# A minibinder against bacterial spermidine N(1)-acetyltransferase

The target was bacterial spermidine N(1)-acetyltransferase, an enzyme that acetylates polyamines.

Target sequence: MQLEIDDYYLRSLDVEDADTFYSWSRDREVTLYSLSAYAYPQSKSDIEKWLLSINSSAKNVSFGICNKNNDQLIGYAGLSSISTLNRSGEYFILIGEKEYWGKGVGTSITKVVTDYAIRTLGLHRVQLTACSLNQAAIKAYCKAGYQHEGVMRQSGFRNGEFVDKVLMSVLSTEWAAM

The starting design was a 70-residue minibinder: MEKLLKQLEEIAAEMAEEGNMDVSDFFNRSERVAKENGLSEKEFFKLLAPGFDLYDEAKEEYEERQRANQ

A model of the two together, with the target as the first chain:
């Protein structure tokens, strides 16, 4: 099964992707509000090890986001903390290539991965958190159908400051009604 | 809700006139409108879903005008 939307497709990540992830990890704009994995310095070797194990657990599913036209890896997205008991998981996305920001990619990928989570993995609840100051991400999630659930006070630490995170979610029954 | 959406549309149009389509500024101005009208955070985010569609339409139109003027 191949997941696609617009000019993008999702594929498995591989160790050869390490150079691209390394370049994203060095860009402070990319890491400003992104996943915690980029909050600490990481060597290319650390990234290679991470990529070798990225899908070794049934609790995680990760995809590379690629441009259909040139096969460029532009980001990654997926689900973490998948619970089969609770039929729930946490959505994540990073668009590491800045020229793709502000073009609806985040909304599109969020819809495709959430649909996969609900329809293929059988999840009932998909949740996410976003730094409250990352309004571009919040926009993508709102447009994809996620709802505000609450504020996780001072749950992030970025640039020496504690920041709030917004908790958002969507339920399978809500997704089906769309 | 329809009246508040008109206000969000007006915010996006005002921002385009100012030459500023920063999504954070749209969010902050929209939040002020929501607070002035007594919306909870949950209600504000429900307003934002269609509000962002209006913002995107205004942004696309603004960017087209900028390309036409070059």
């Amino acid at each position: 099964m191949q997941l696609e939307i617009d000019d993008y497709y999702l594929r498995s990540l591989d160790v050869e992707d390490a150079d691209t992830f390394y370049s994203w990890s060095r860009d402070r704009e990319v890491t400003l509000y992104s996943l915690s994995a980029y909050a600490y310095p990481q060597s290319k070797s650390d990234i290679e090890k991470w990529l070798l194990s990225i899908n070794s657990s049934a609790k995680n599913v990760s995809f590379g986001i690629c441009n259909k036209n040139n096969d460029q890896l532009i980001g990654y997205a997926g689900l973490s903390s998948i619970s089969t008991l609770n039929r729930s998981g946490e959505y994540f996305i990073l668009i590491g290539e800045k020229e793709y920001w502000g073009k609806g990619v985040g909304t599109s990928i969020t819809k495709v991965v959430t649909d996969y989570a609900i329809r293929t993995l059988g999840l009932h609840r998909v949740q996410l958190t976003a730094c409250s100051l990352n309004q571009a991400a919040i926009k993508a999630y709102c447009k994809a159908g996620y709802q505000h659930e609450g504020v996780m006070r001072q749950s992030g630490f970025r640039n020496g400051e504690f920041v709030d995170k917004v908790l958002m979610s969507v339920l399978s029954t809500e997704w089906a009604a769309m | 809700m329809e009246k508040l959406l008109k206000q969000l549309e007006e915010i996006a149009a005002e921002m385009a006139e100012e030459g500023n389509m920063d999504v954070s500024d749209f969010f902050n101005r929209s939040e002020r409108v929501a607070k002035e009208n007594g919306l909870s955070e949950k209600e504000f985010f429900k307003l934002l879903a269609p509000g962002f569609d209006l913002y995107d339409e205004a942004k696309e139109e603004y960017e087209e005008r900028q390309r036409a003027n070059q």

All structures and effects described here were predicted by computation, with the interface assessed in models and nothing measured.

The binder rested its second and third helices against a target helix spanning Gln135 to Lys143 and the neighbouring strands. (Throughout, residues numbered above 70 are the target's.) From helix 2, Val23 packed against Ala136 and Lys139, Ser24 hydrogen-bonded to Gln135, and Phe27 lay against that same glutamine.

From helix 3, Glu41 touched His148, while Phe45 covered a largely nonpolar patch of Ile138, Cys142, His148, Val166 and Met168. Phe52 rested on Lys139, Cys142 and Lys143, and Tyr55 on Lys139. Asp53 formed a salt bridge with Lys143, and Asp56 with both lysines. Each step altered the parent sequence, meaning the best design up to that point.

Step 1. F27S with A49I, versus the parent sequence, was predicted to bind far more weakly. Ser27 kept contact with target Gln135 and added a hydrogen bond, while Ile49 pressed on Cys142, which alanine had only grazed. However, Ser24 lost its bond to Gln135, and Phe45 left Ile138 and Cys142. The new contacts probably could not repay that disturbance.

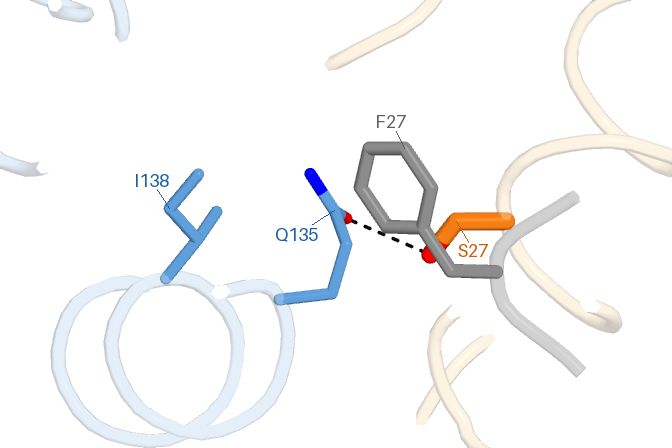
F27S beside Gln135 and Ile138, with the old side chain gray, the new one orange and target residues blue. Each close-up shows one of several predicted models, with close polar atoms joined by dashes; the description keeps to bonds found in a majority of the models.

Step 2. The E41R and F45I variant was expected to be less able to bind. The binder shifted: Arg41 left target His148 for Gln147, Glu174, Met178 and the Gly145 backbone, and Ile45 traded the ring's broad patch for Gly145 and Met178. Helix 2 also rearranged its contacts with Gln135. A smaller, branched side chain may have been unable to hold the original patch.

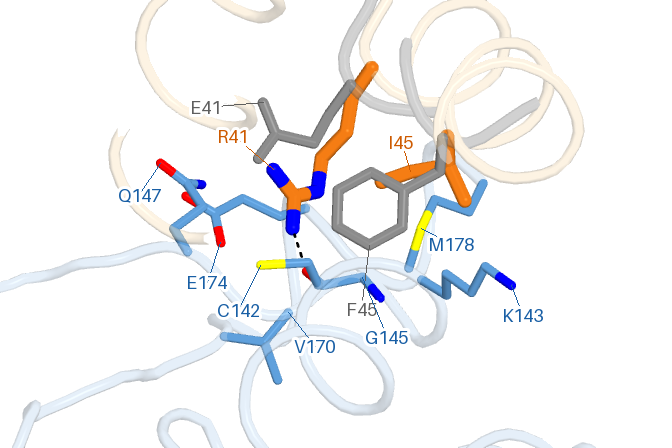
F45I and E41R near Gly145, Gln147, Glu174 and Met178, with the parent overlaid on the variant's pose.

Step 3. S24T with K42F was modelled as probably much looser than the parent sequence. No reliable placement emerged. Ser24 had bonded to target Gln135, whereas Lys42 had only brushed Gln147 and His148. Threonine retains a hydroxyl, so the old contacts offered no clear explanation.

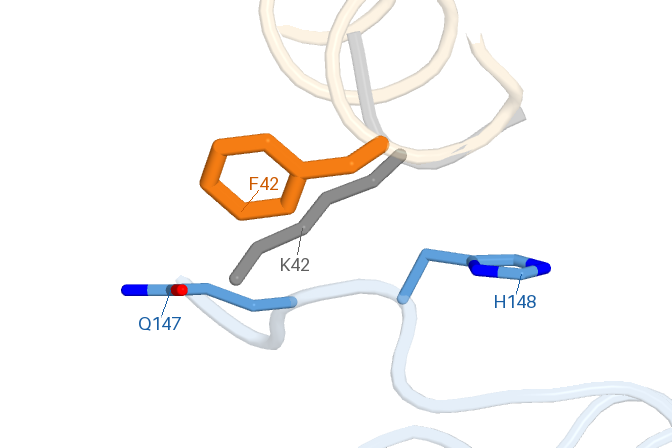
K42F near Gln147 and His148, overlaid on the parent's pose.

Step 4. E41R with F52E left the predicted hold on the target much looser. The model could not settle on a binding arrangement. Phe52 had lain across target Lys139, Cys142 and Lys143. Glutamate suits lysines in charge but offers little surface to their hydrocarbon stems, a possible cost alongside the charge reversal next to His148.

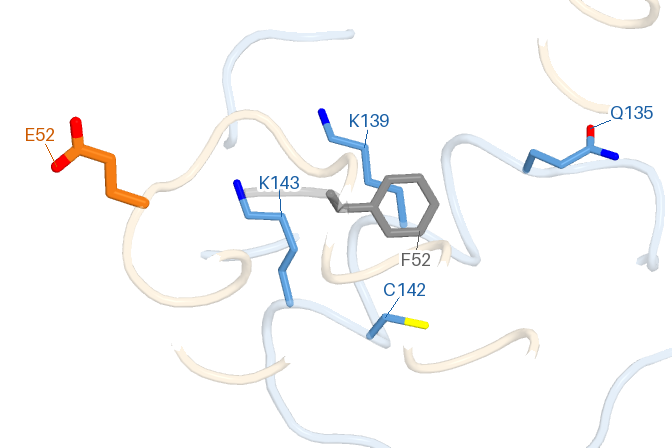
F52E near Lys139, Cys142 and Lys143, overlaid on the parent's pose.

Step 5. S24G with E41L gave a far worse predicted binder. Its position on the target was uncertain. Glycine removed the hydroxyl at the Gln135 contact and tends to destabilize helices, while leucine removed the carboxylate beside target His148. Either could have contributed.

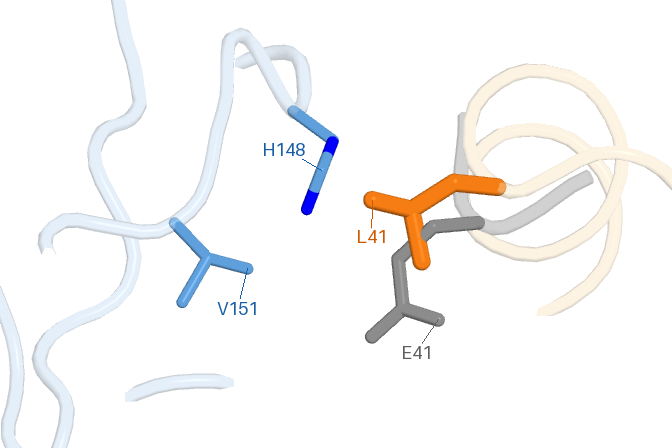
E41L near His148 and Val151, overlaid on the parent's pose.

Step 6. Against the parent sequence, K42N with F45G was computed to bind much more weakly. No dependable pose was found. Lys42 had been marginal to the interface, but glycine left nothing to cover the target patch around Ile138, Val166 and Met168, making the missing ring the likelier cause.

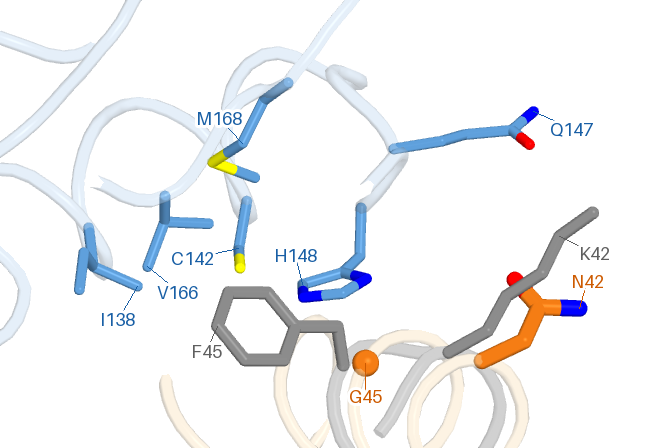
F45G and K42N near Ile138, Cys142, His148 and Met168, overlaid on the parent's pose.

Step 7. The K42T and F45S variant was predicted to be far less able to bind. It too lacked a convincing placement. Small, polar serine was presumably a poor replacement for a ring on that nonpolar target surface, although the peripheral Lys42 had again changed with it.

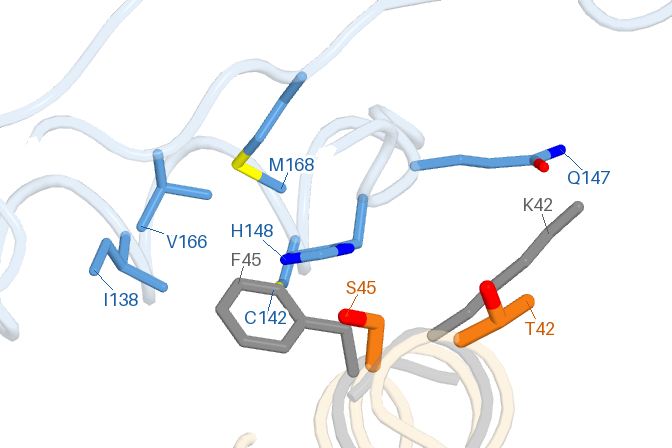
F45S and K42T near Ile138, Cys142, His148 and Met168, overlaid on the parent's pose.

Step 8. F27Y with E63D was modelled as probably tighter than the parent sequence. Tyr27 preserved the ring's contact with target Gln135 and also reached Ile138. Position 63 made no lasting target contact with either side chain. The extended aromatic contact was a plausible explanation, though it was not tested alone. Both substitutions were carried forward, and in this new parent sequence Glu41 also hydrogen-bonded to His148.

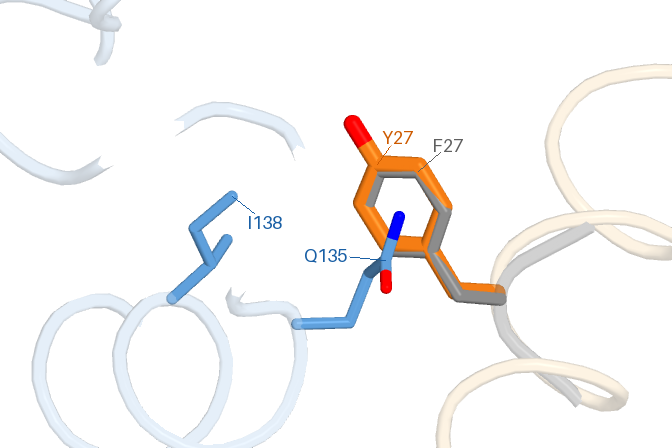
F27Y beside Gln135 and Ile138.

Step 9. F45Y with D56A left the expected hold on the target far looser. The binder could not be placed with confidence. Tyrosine kept a ring for the nonpolar patch while adding a hydroxyl, but alanine could not form Asp56's salt bridges to target Lys139 and Lys143. Losing that charge pairing may have been costly.

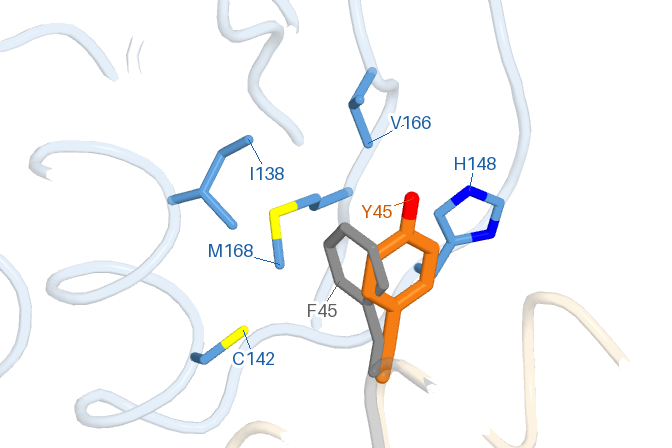
F45Y near Ile138, Cys142, His148, Val166 and Met168, overlaid on the parent's pose.

Step 10. F52D with D56W made a much worse binder in the prediction. It docked differently, with Asp52 touching target Gln147 and hydrogen-bonding to His148, and Trp56 lying on Gly145, Gln147 and Met178. Both positions had abandoned the lysine pair, suggesting that the ring and the acid could not simply trade places.

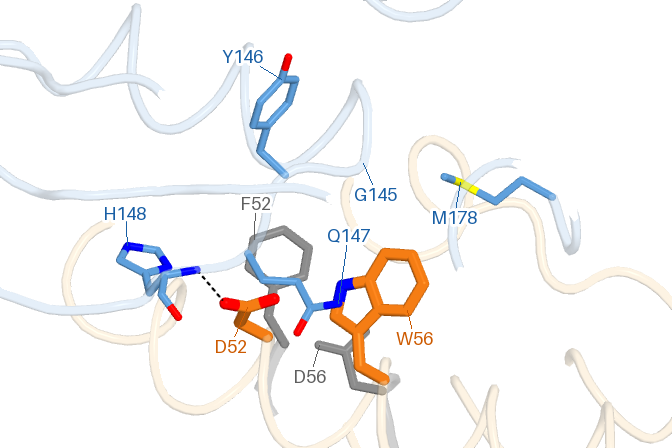
F52D and D56W near Gly145, Gln147, His148 and Met178, with the parent overlaid on the variant's pose.

Step 11. Compared with the parent sequence, S24R with E41K was predicted to bind more weakly. Arg24 still touched target Gln135, and Lys41 still touched His148, but neither kept its predecessor's hydrogen bond. Added positive charge may also have been unwelcome near a lysine-bearing surface.

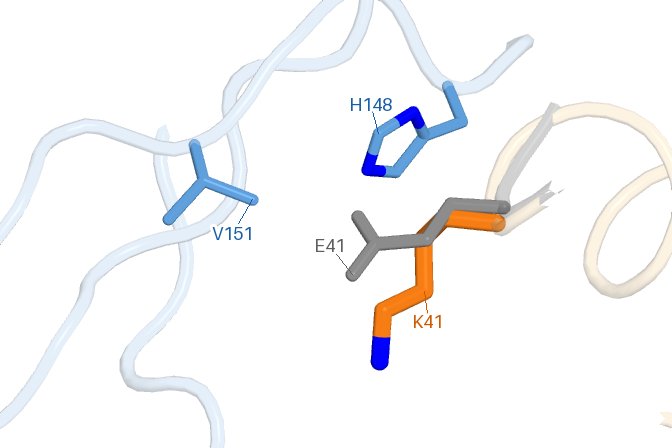
E41K beside His148 and Val151.

Step 12. The E41L and K42F variant was expected to be much less able to bind. No trustworthy pose resulted. Leucine could not reproduce Glu41's hydrogen bond to target His148, which Lys42 had merely skimmed. Two hydrophobic side chains were perhaps ill suited to this polar edge.

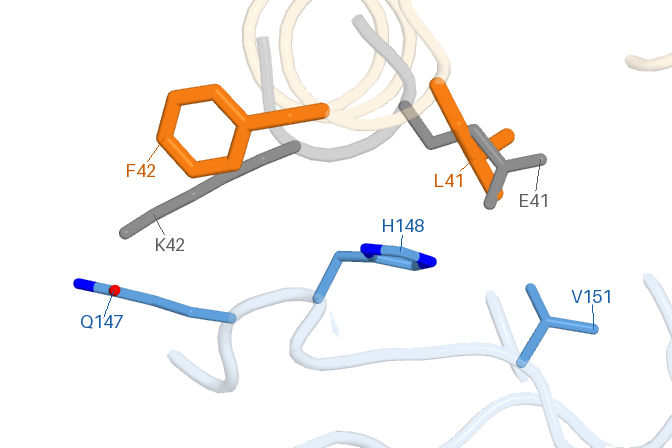
E41L and K42F near Gln147, His148 and Val151.

Step 13. V23W with F52W was modelled as probably far looser than the parent sequence. The binding arrangement was unresolved. Val23 had fitted against target Ala136 and Lys139, and Phe52 had met Lys139 too. Two bulky indoles may have crowded this stretch of the target helix.

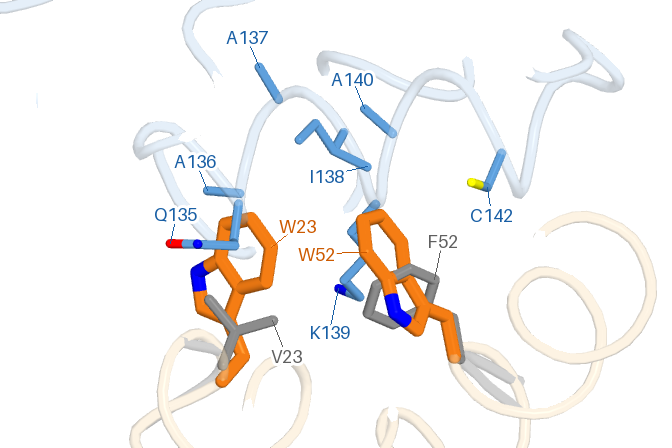
F52W and V23W near Ala136, Lys139 and Cys142, overlaid on the parent's pose.

Step 14. Y27S with E41L greatly loosened the predicted hold on the target. The binder took up another orientation, in which Ser27 only grazed target Cys142, having lost the ring's contacts with Gln135 and Ile138. Leu41 moved from His148 to Glu174. Removing both contacts together probably undermined the original seating.

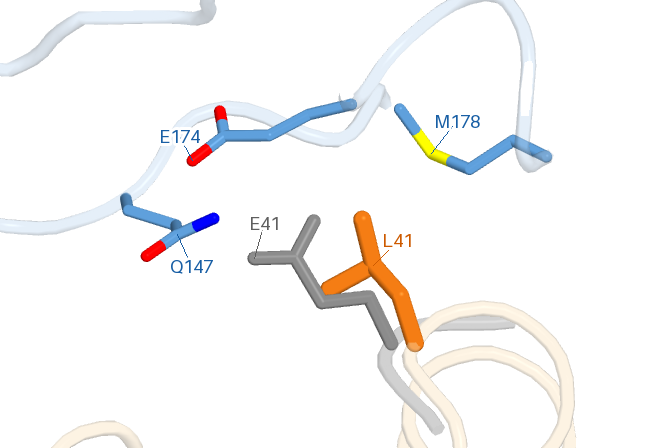
E41L near Gln147, Glu174 and Met178, with the parent overlaid on the variant's pose.

Step 15. Y27A with K42R gave a far worse computed binder. It had no well-defined position. Arginine preserved the charge at a site that hardly met target His148, whereas alanine removed the ring lying on Gln135 and Ile138. As with serine at position 27, lost aromatic surface seemed the likelier cause.

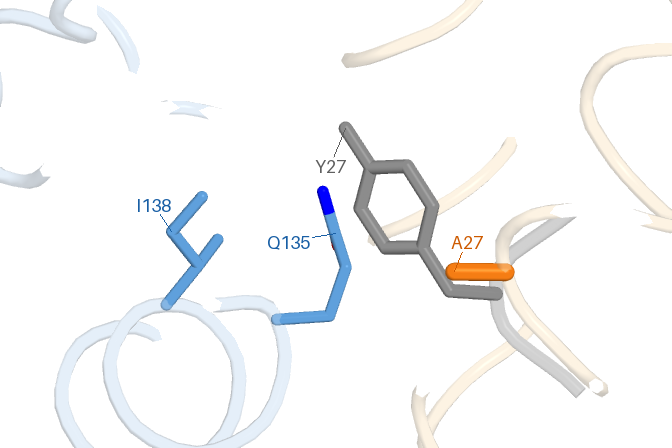
Y27A beside Gln135 and Ile138.

Step 16. E41D with F45Y, versus the parent sequence, was predicted to bind more strongly. Tyr45 covered the same target patch as phenylalanine, and Asp41 stayed against His148, though without the hydrogen bond. Tyr27 lost its contact with Ile138, so the contacts did not explain the gain. Tyrosine's acceptance here pointed to D56A as the likelier problem in step 9, although the partner substitutions differed. E41D and F45Y both entered the parent sequence.

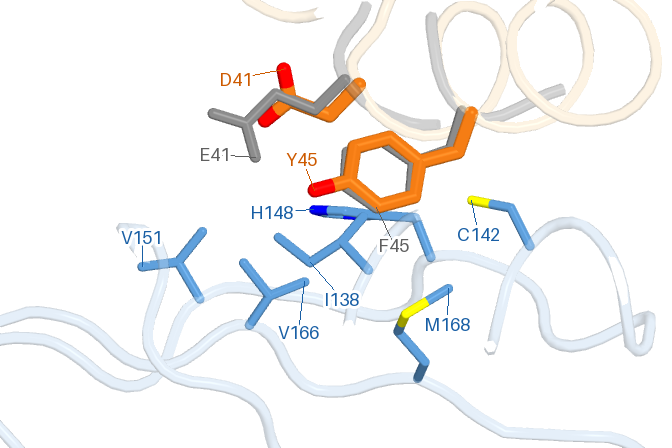
F45Y and E41D near Ile138, Cys142, His148, Val166 and Met168.

Step 17. The N28E and F52E variant was expected to be far less able to bind. The model gave no secure placement. Asn28 had only brushed target Gln135, while Phe52 had covered Cys142 and the flanking lysines. As in steps 4 and 10, an acid apparently could not stand in for that ring.

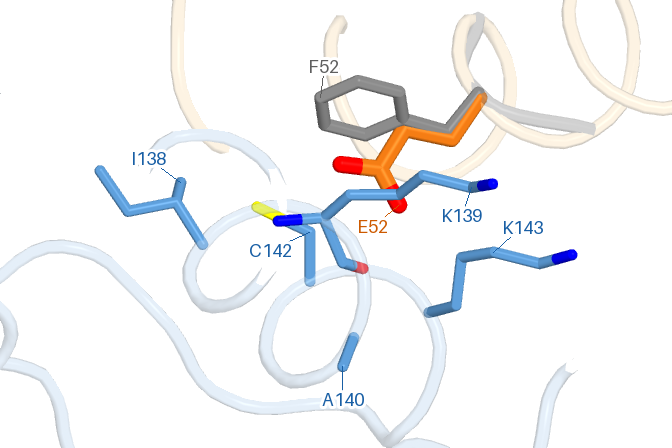
F52E near Lys139, Cys142 and Lys143, overlaid on the parent's pose.

Step 18. K46F with A49I was modelled as probably much looser than the parent sequence. Lys46 had grazed target Gln147, but Phe46 found no stable partner, and Ile49 pressed on Lys143. The binder shifted, with Val23 moving from Ala136 to Gln135 and Ile138, and Ser24 and Tyr27 losing their contacts with Gln135. As in step 1, extra bulk at position 49 may have pushed the surfaces out of register.

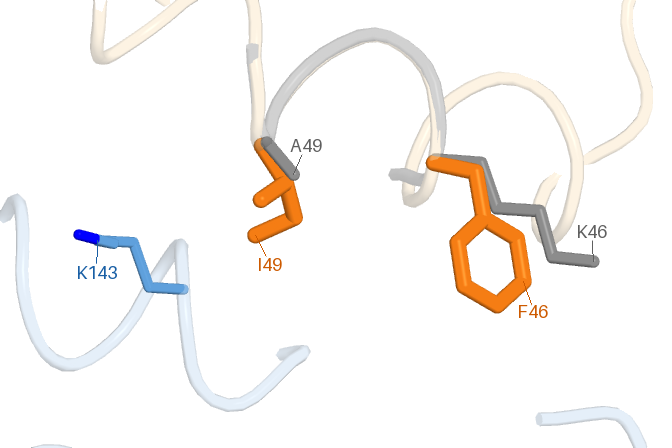
A49I and K46F near Lys143, with the parent overlaid on the variant's pose.

The best design was that of step 16, carrying F27Y, E41D, F45Y and E63D. It was predicted to bind far better than the starting design, with a confidently modelled interface.

Final sequence: MEKLLKQLEEIAAEMAEEGNMDVSDFYNRSERVAKENGLSDKEFYKLLAPGFDLYDEAKEEYDERQRANQ

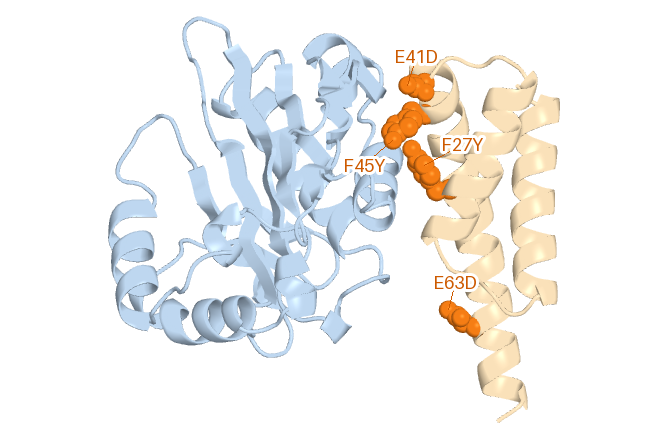
The final complex, with the target pale blue, the binder pale orange and side chains that differ from the start as orange spheres.

Because substitutions came in pairs, the preferences of single positions remained inferences. The predictions favored aromatic rings at three binder positions: tyrosine at 27 against target Gln135, tyrosine at 45 over Ile138, Cys142, His148, Val166 and Met168, and phenylalanine at 52 across Lys139, Cys142 and Lys143. Around these, they favored an acid at 41 beside His148, Asp56 paired with both lysines, Ser24 bonded to Gln135, and compact side chains at 23 and 49. Asp53 and Tyr55 also engaged the lysines but were never varied.

The predictions disfavored replacing those rings with small, branched or acidic residues, removing the charge at 56, placing leucine or a basic residue at 41, and adding bulk at 23, 49 or 52. Overall, they favored conservative substitutions that kept the binder seated on the same target surface.